Client: A proline set within a helix marks the site on my target, the DNA-binding transcriptional repressor AcrR from Sphingomonas. My design is a 70-residue minibinder.

The target sequence is: MRRDARERREALLEAAAACFEANGFGVPLEEIAARAGVGRGTLYRNFKDRLDLAFAIFERQIMRLEERFDPTLPIAELLPLMVREALPSWHLFTRLRLDMHLSGEALVTFTALGRRLEVMFAPAVAHAIAAGELRTDATPRHLLVAMRMMSGFLVDKQVTDAVEEDLADALDLLRRGLTPR

The starting binder is: EPPEERFSREGRNLLKGFYRAAGGKKLSLDEVRNAFKQALEYLDEEDRRILEELIENDEELEEFIEYLRE

Folding the sequences together gives this model.
């Protein structure tokens, strides 16, 4: 019983992510439910609306990043890895930002997601400072901002060969601002 | 109960991160305490309370470190 409900929720999230990626944020919710193999009633019992569903996809991606996160990687390797892992969610987030009206609950959720990423970065910042890779006044917030800047730089790009070169250039510019003198 | 089961999943992951970031298996017990103190400001209130108790008990701290080495 409990396991079946969890499996249906996971199926909805996978279907929604695939539909948003293929057809954009405007895809009918009934199409998402059909793809997940559930009724529309089940979808609405799990998620209030498209925004709730999109934030659940973002939360799932953060959980996956947390499981794979290695704080001992050099910053030069860590930043592009994080940007690359977040790239599909970044495209979805950009679409939502254009159509999204942030209000009470949505703003709280967005803020909490950012805080969660900052917390995840904390051991990596500590490691990088001790290794001499970052300035002693560097913070997890600085790393979050750097990741967002690199991701925002790529907003007009698809996953292509040019993305790799742009990512390398952006990383080079940001590192000069974050490294010791 | 085992020290690792007292923490939330998020708290365990964060402490593992600080342990590895500081040097992992190379660390003395006091060096582990110092690494974990860096985590205090990022832990939620309950995990922070548990950690503060844990670092005062050498036996429990060593048991938790054995968990992290896995």
């Amino acid at each position: 019983m409990r396991r079946d409900a969890r499996e249906r929720r996971e199926a909805l999230l996978e279907a929604a992510a695939a539909c948003f990626e293929a057809n954009g944020f405007g895809v009918p919710l009934e199409e998402i439910a059909a793809r997940a193999g559930v009724g529309r009633g089940t979808l609405y019992r799990n998620f209030k609306d498209r925004l709730d569903l999109a934030f659940a996809i973002f939360e799932r991606q953060i959980m996956r990043l947390e499981e794979r996160f290695d704080p001992t990687l050099p910053i030069a390797e860590l930043l592009p890895l994080m940007v690359r892992e977040a790239l599909p969610s970044w495209h979805l987030f950009t679409r939502l930002r254009l159509d999204m009206h942030l209000s009470g609950e949505a703003l709280v959720t967005f803020t909490a997601l950012g805080r969660r990423l900052e917390v995840m970065f904390a051991p990596a910042v500590a490691h990088a400072i001790a290794a001499g890779e970052l300035r002693t006044d560097a913070t997890p917030r600085h790393l979050l901002v750097a990741m967002r800047m690199m991701s925002g730089f790529l907003v007009d790009k698809q996953v292509t060969d040019a993305v790799e070169e742009d990512l390398a250039d952006a990383l080079d510019l940001l590192r000069r601002g974050l490294t010791p003198r | 109960e085992p020290p690792e089961e007292r923490f939330s999943r998020e708290g365990r992951n964060l402490l593992k991160g600080f342990y590895r970031a500081a040097g992992g298996k190379k660390l003395s017990l006091d060096e582990v305490r110092n690494a974990f103190k860096q985590a205090l400001e990022y832990l939620d209130e309950e995990d922070r309370r548990i950690l503060e108790e844990l670092i005062e008990n050498d036996e429990e701290l060593e048991e938790f470190i054995e968990y992290l080495r896995e």

How do the two meet?

Consultant: Every structure and binding effect here is computed rather than measured. That proline is target P123, and L14, F18 and A21 of the binder's first helix gather around it, also reaching target V119, A122 and H127, respectively. From the second helix, binder Y42 rests against target V119, A122 and P140. Binder R9 forms a salt bridge with target E66 but lies near the like charge of target R116, and binder R20 pairs with target D70.

Client: For the first round, I'm curious whether the binder substitution R20->T leaves the target bound more firmly.

Consultant: No, just as firmly, according to the prediction. On the first helix, arginine's salt bridge to target D70 gives way to threonine packing against target P71. Exposed salt bridges often contribute little because water competes for both charges, which may make this an even trade. The starting design remains the running best.

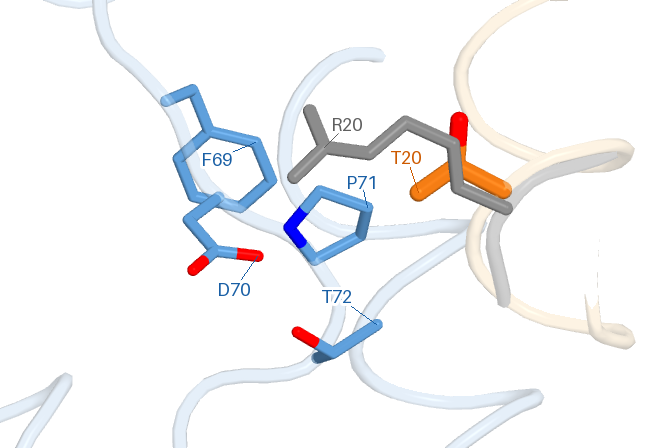
Binder R20->T beside target D70 and P71, with the old side chain gray, the new one orange and target residues blue. Here and below, any dashes link polar atoms that lie close in one sampled model; the text counts only contacts that most of the models share.

Client: Can you tell me whether Q38->L improves or worsens binding?

Consultant: It worsens predicted binding greatly, so Q38 stays. This second-helix glutamine only grazes target A126, yet the leucine variant has no reliable bound arrangement. So faint a contact doesn't explain so large a loss.

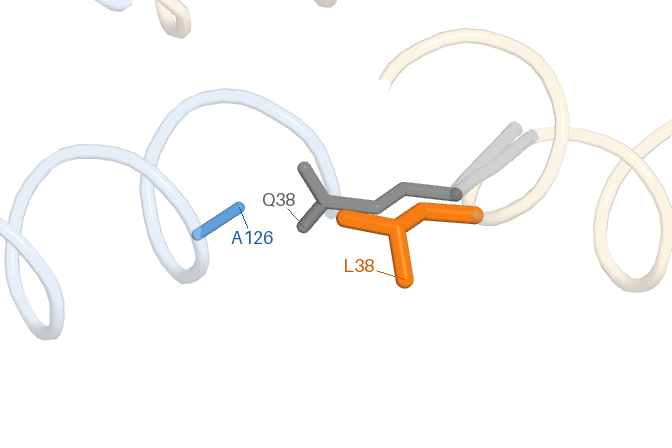
Binder Q38->L near target A126.

Client: Say what A21->Q does to the interaction.

Consultant: It is predicted to loosen it severely. Binder A21 sits against target P123 and H127, and with glutamine there the binder can't be placed with confidence. Alanine's methyl group probably fits a space too tight for a longer, polar side chain. A21 is kept.

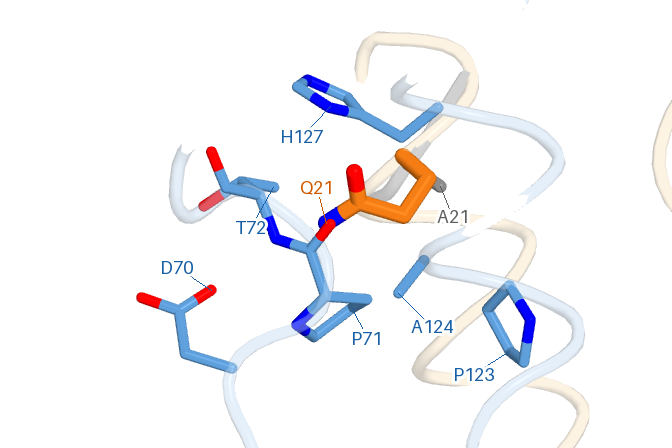
Binder A21->Q, laid onto the earlier design's pose, near target P71, P123 and H127.

Client: Does G17->N sacrifice binding strength?

Consultant: No, computed strength improves. Glycine, on the first helix, hardly reaches target P71 and P123, whereas asparagine lies against both, plausibly filling a gap between the rings. Binder R9 also ceases to sit close to target R116, which may ease some repulsion. N17 is carried forward in the new running best.

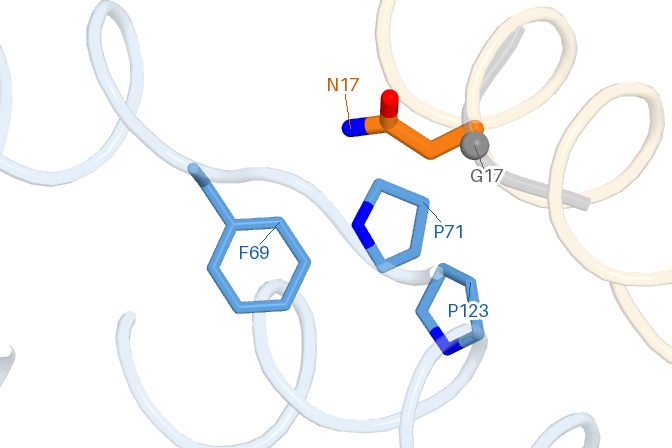
Binder G17->N with target F69, P71 and P123.

Client: Does the L14->W variant show enhanced affinity over the running best?

Consultant: No, its predicted affinity is greatly diminished. Binder L14 nestles against target V119 and P123, while the tryptophan variant yields no trustworthy complex. Both side chains are hydrophobic, so the likely trouble is the bulk and rigid shape of the indole ring. L14 stays.

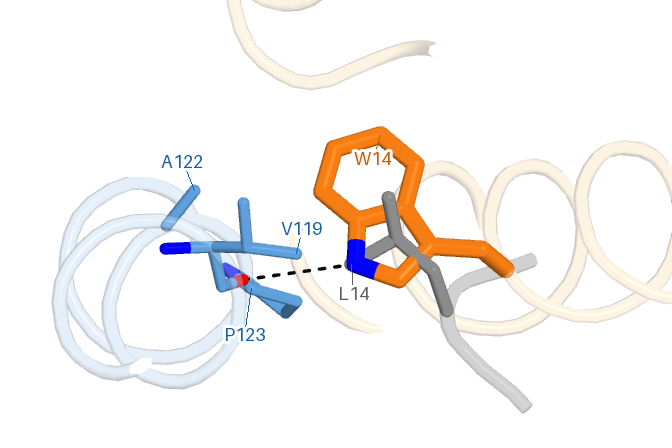
Binder L14->W with target V119, A122 and P123.

Client: Will N17->S let the binder engage the target more strongly?

Consultant: No, less strongly in the prediction. Serine still meets target P123 but gives up asparagine's contact with target P71, and binder R20 loses its packing on P71 too. Like glycine, serine seems too short to span the prolines. The running best keeps N17.

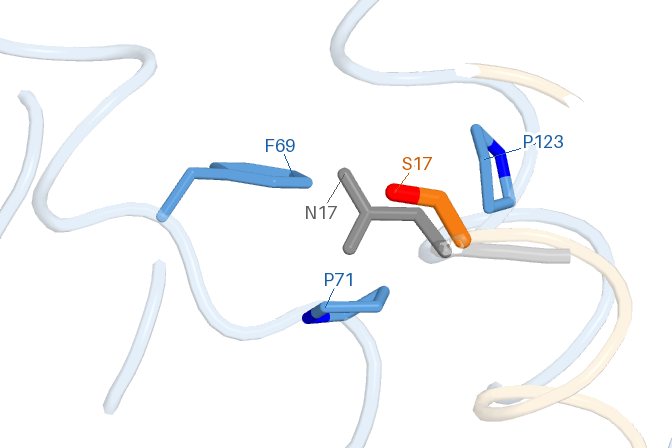
Binder N17->S with target F69, P71 and P123.

Client: I'd like your view on whether A21->L leaves the target held more firmly than the running best does.

Consultant: No, far less firmly, as modelled. Binder A21 now tucks against target P71 and P123, and the leucine variant finds no convincing placement. Since polar glutamine and nonpolar leucine both fare badly, I infer that size is the constraint here. Alanine remains.

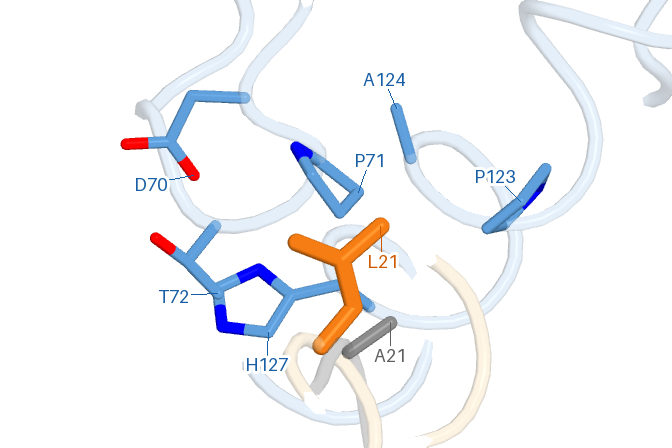
Binder A21->L, laid onto the earlier design's pose, near target P71, P123 and H127.

Client: In this round, does R20->K improve or worsen binding?

Consultant: Neither; the prediction looks neutral. Arginine pairs with target D70 and leans on P71, while lysine merely brushes target P71 and T72. The positive charge survives but the salt bridge doesn't, again suggesting that the bridge contributes little. R20 stays.

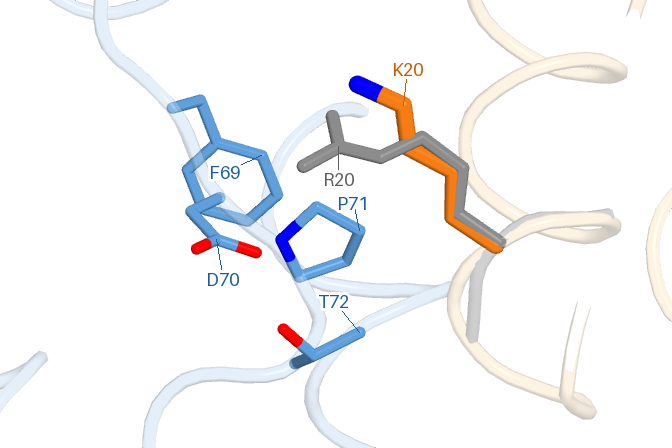
Binder R20->K with target D70, P71 and T72.

Client: What does R20->T do to the interaction now that N17 is present?

Consultant: Nothing notable; the modelled interaction holds. Threonine preserves the packing on target P71 and drops the bridge to D70. Elsewhere, binder E41 gains a backbone hydrogen bond to target R115, with no evident net benefit. The running best is unchanged.

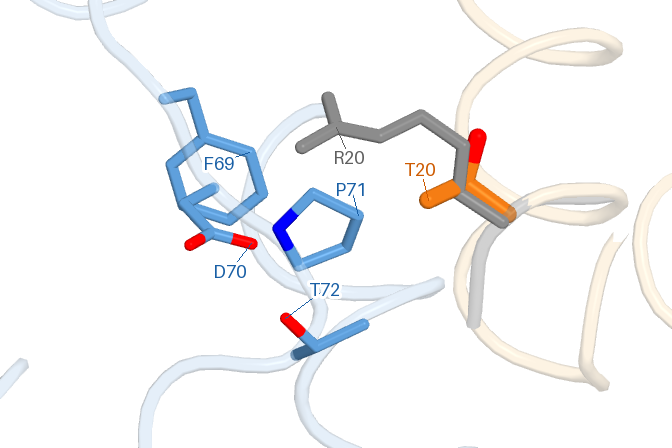
Binder R20->T with target F69, D70, P71 and T72.

Client: Does L14->K cost any binding strength?

Consultant: Yes, a great deal of predicted strength. Leucine covers target V119 and P123, and with lysine no dependable pose emerges. Putting a charged amine on that nonpolar patch would probably strip away its water without supplying a partner. L14 is retained.

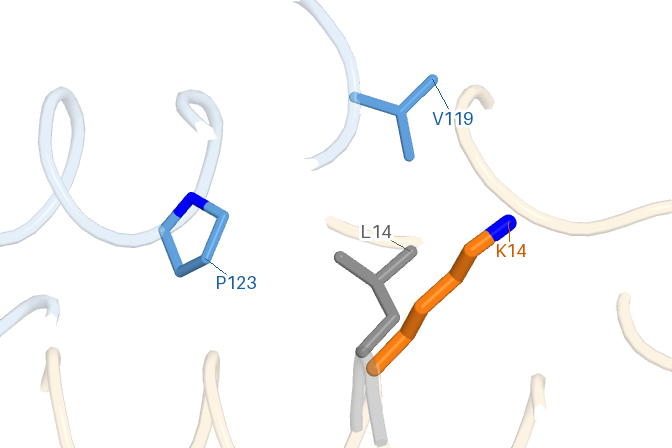
Binder L14->K with target V119 and P123.

Client: Is affinity enhanced in the Y42->I variant?

Consultant: No, computed affinity is sharply diminished. The tyrosine extends from the second helix across target V119, A122 and P140, whereas the isoleucine variant's position on the target is uncertain. A shorter, branched side chain presumably can't cover the same surface as a broad ring. Y42 stays.

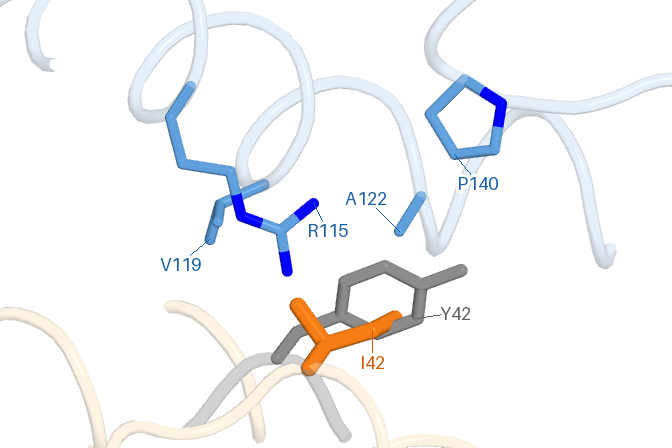
Binder Y42->I with target R115, V119, A122 and P140.

Client: Will the binder engage more strongly with L14->Q?

Consultant: No, it is expected to engage less strongly, though the drop is smaller than with tryptophan or lysine. Glutamine makes a hydrogen bond to the backbone of target V119 in place of leucine's packing on V119 and P123. That bond apparently doesn't repay the lost hydrophobic contact, and leucine is kept.

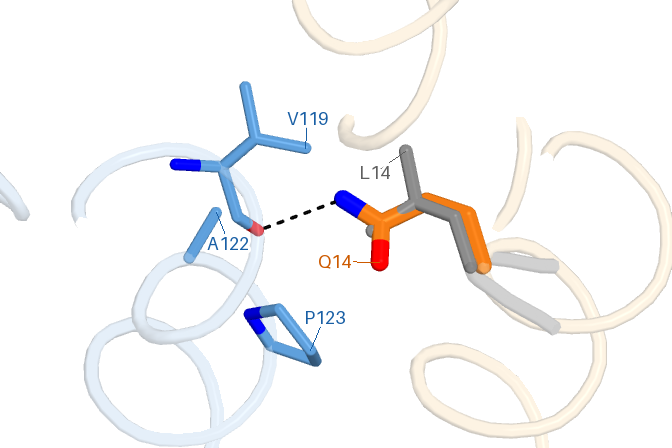
Binder L14->Q with target V119, A122 and P123.

Client: I wonder whether N13->F leaves the target bound more firmly.

Consultant: Yes, more firmly, the prediction says. Binder N13, on the first helix, has no consistent contact with the target, but phenylalanine settles against target E66, F69 and M120. Binder N17 also picks up contact with F69. The ring probably helps by extending the interface onto nonpolar surface offered by the target's phenylalanine and methionine. F13 joins N17 in the running best.

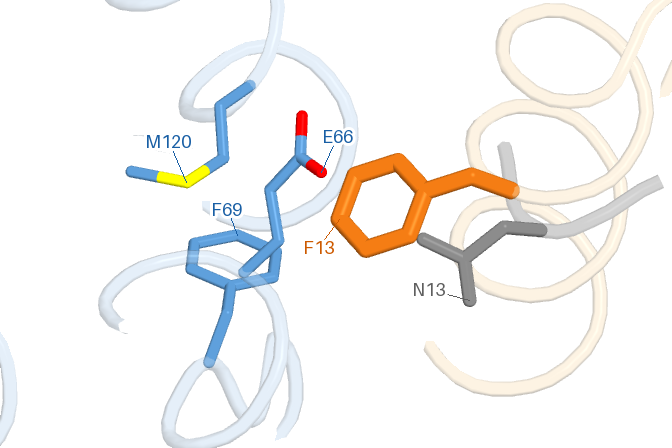
Binder N13->F with target E66, F69 and M120.

Client: With F13 in place, can you tell me whether R20->K makes binding better or worse?

Consultant: Neither; predicted binding is about the same. Lysine again only skims target P71 and T72, giving up arginine's pairing with D70 and its closer contact with P71. The broader interface seems no more dependent on this position than before. R20 remains.

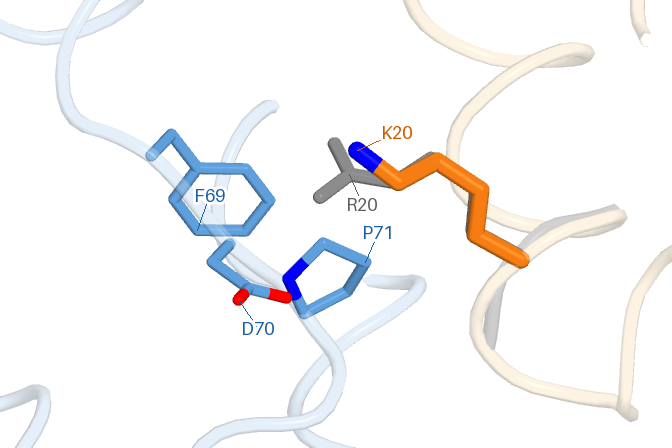
Binder R20->K with target F69, D70 and P71.

Client: Tell me what F18->L does to the interaction.

Consultant: It loosens the computed interaction greatly. Binder F18, on the first helix, lies over target A122 and P123, while leucine reaches only P123. Aromatic rings pack well against proline, and the smaller side chain likely leaves part of this central patch uncovered. F18 is kept.

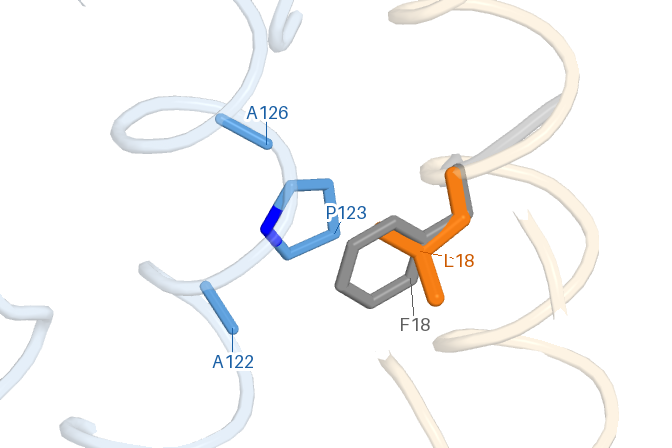
Binder F18->L with target A122, P123 and A126.

Client: Is binding strength sacrificed with E10->Q?

Consultant: No, predicted strength improves. Binder E10, on the first helix, forms a salt bridge with target R116, whereas glutamine makes only glancing contact with target R116 and V119. Farther along the helix, binder A21 regains its packing on target H127. Removing the charge may lower the cost of shedding water or let the helix seat differently, but the contacts don't settle the reason. Q10 is carried forward with F13 and N17.

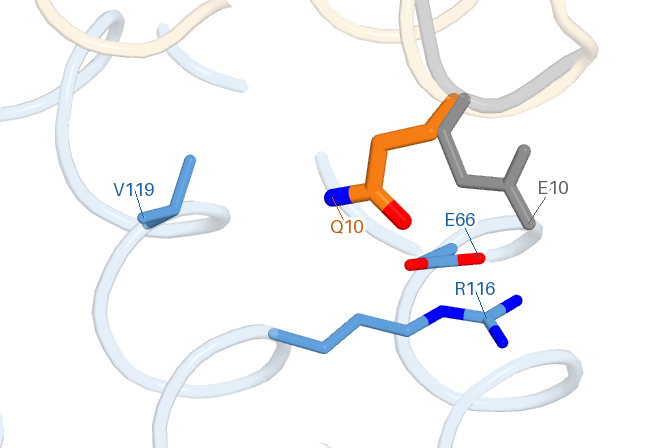
Binder E10->Q with target E66, R116 and V119.

Client: Does the R9->Y variant have higher affinity than the running best?

Consultant: No, its modelled affinity is comparable. Binder R9, on the first helix, no longer has its original salt bridge and just grazes target M63. Tyrosine makes a hydrogen bond to target E66, which may do little more than replace bonds to water. R9 stays.

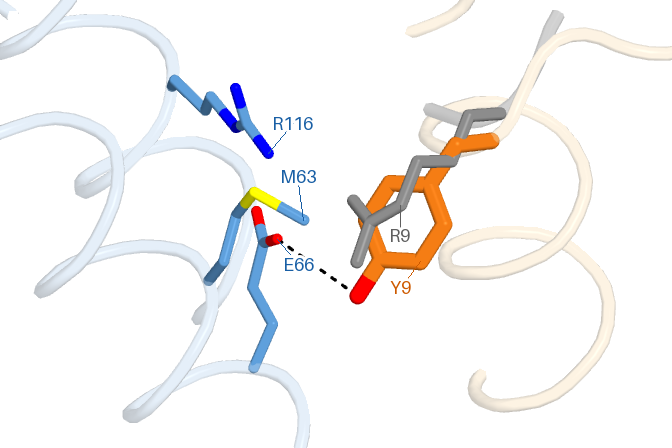
Binder R9->Y with target M63, E66 and R116.

Client: With Q10 present, will R20->K let the binder engage more strongly?

Consultant: No, about as strongly, by prediction. Lysine keeps the packing on target P71 but not the bridge to D70, and binder L14 loses its contact with target P123. The rest of the interface appears to absorb these changes, and the running best keeps R20.

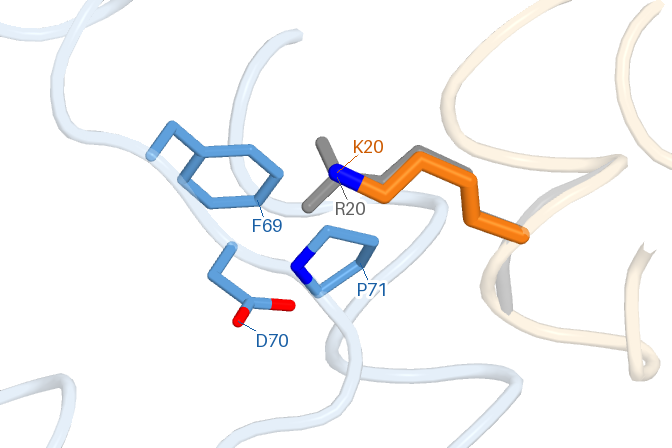
Binder R20->K beside target F69, D70 and P71.

Client: Which design comes out best overall?

Consultant: The one carrying E10->Q + N13->F + G17->N. Its predicted binding is far better than that of the starting design, and its interface is modelled with confidence.

Its sequence is: EPPEERFSRQGRFLLKNFYRAAGGKKLSLDEVRNAFKQALEYLDEEDRRILEELIENDEELEEFIEYLRE

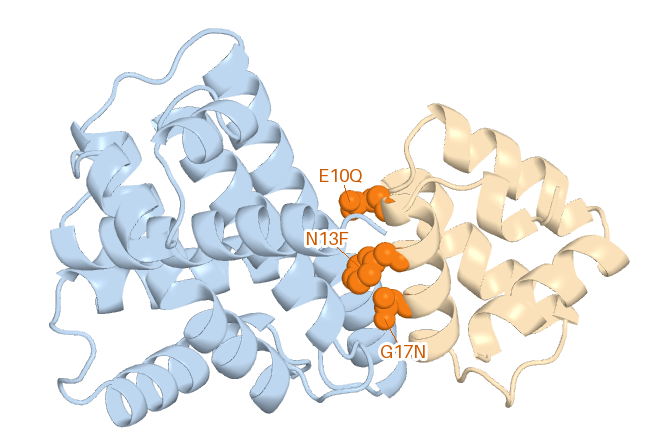
The whole final complex, with the target pale blue, the binder pale orange and the side chains that differ from the start as orange spheres.

Client: What does this target want from a binder, then?

Consultant: The predictions favor close, mostly nonpolar packing around target P123, V119 and A122, with each side chain sized to its place. On the binder, that means leucine at 14, aromatic rings at 18 and 42, and a small alanine at 21. They also favor asparagine at 17, reaching target F69, P71 and P123, and phenylalanine at 13, extending the contact to target E66, F69 and M120.

Salt bridges seem to matter less. Neutral glutamine is preferred to glutamate at binder position 10, position 20 accepts arginine, lysine or threonine, and position 9 accepts arginine or tyrosine.

The predictions argue against larger side chains at binder position 21, against oversized, charged or polar ones at 14, against shorter ones at 17, and against swapping the rings at 18 and 42 for smaller aliphatic groups. They also favor keeping glutamine over leucine at 38, for reasons the contacts don't reveal.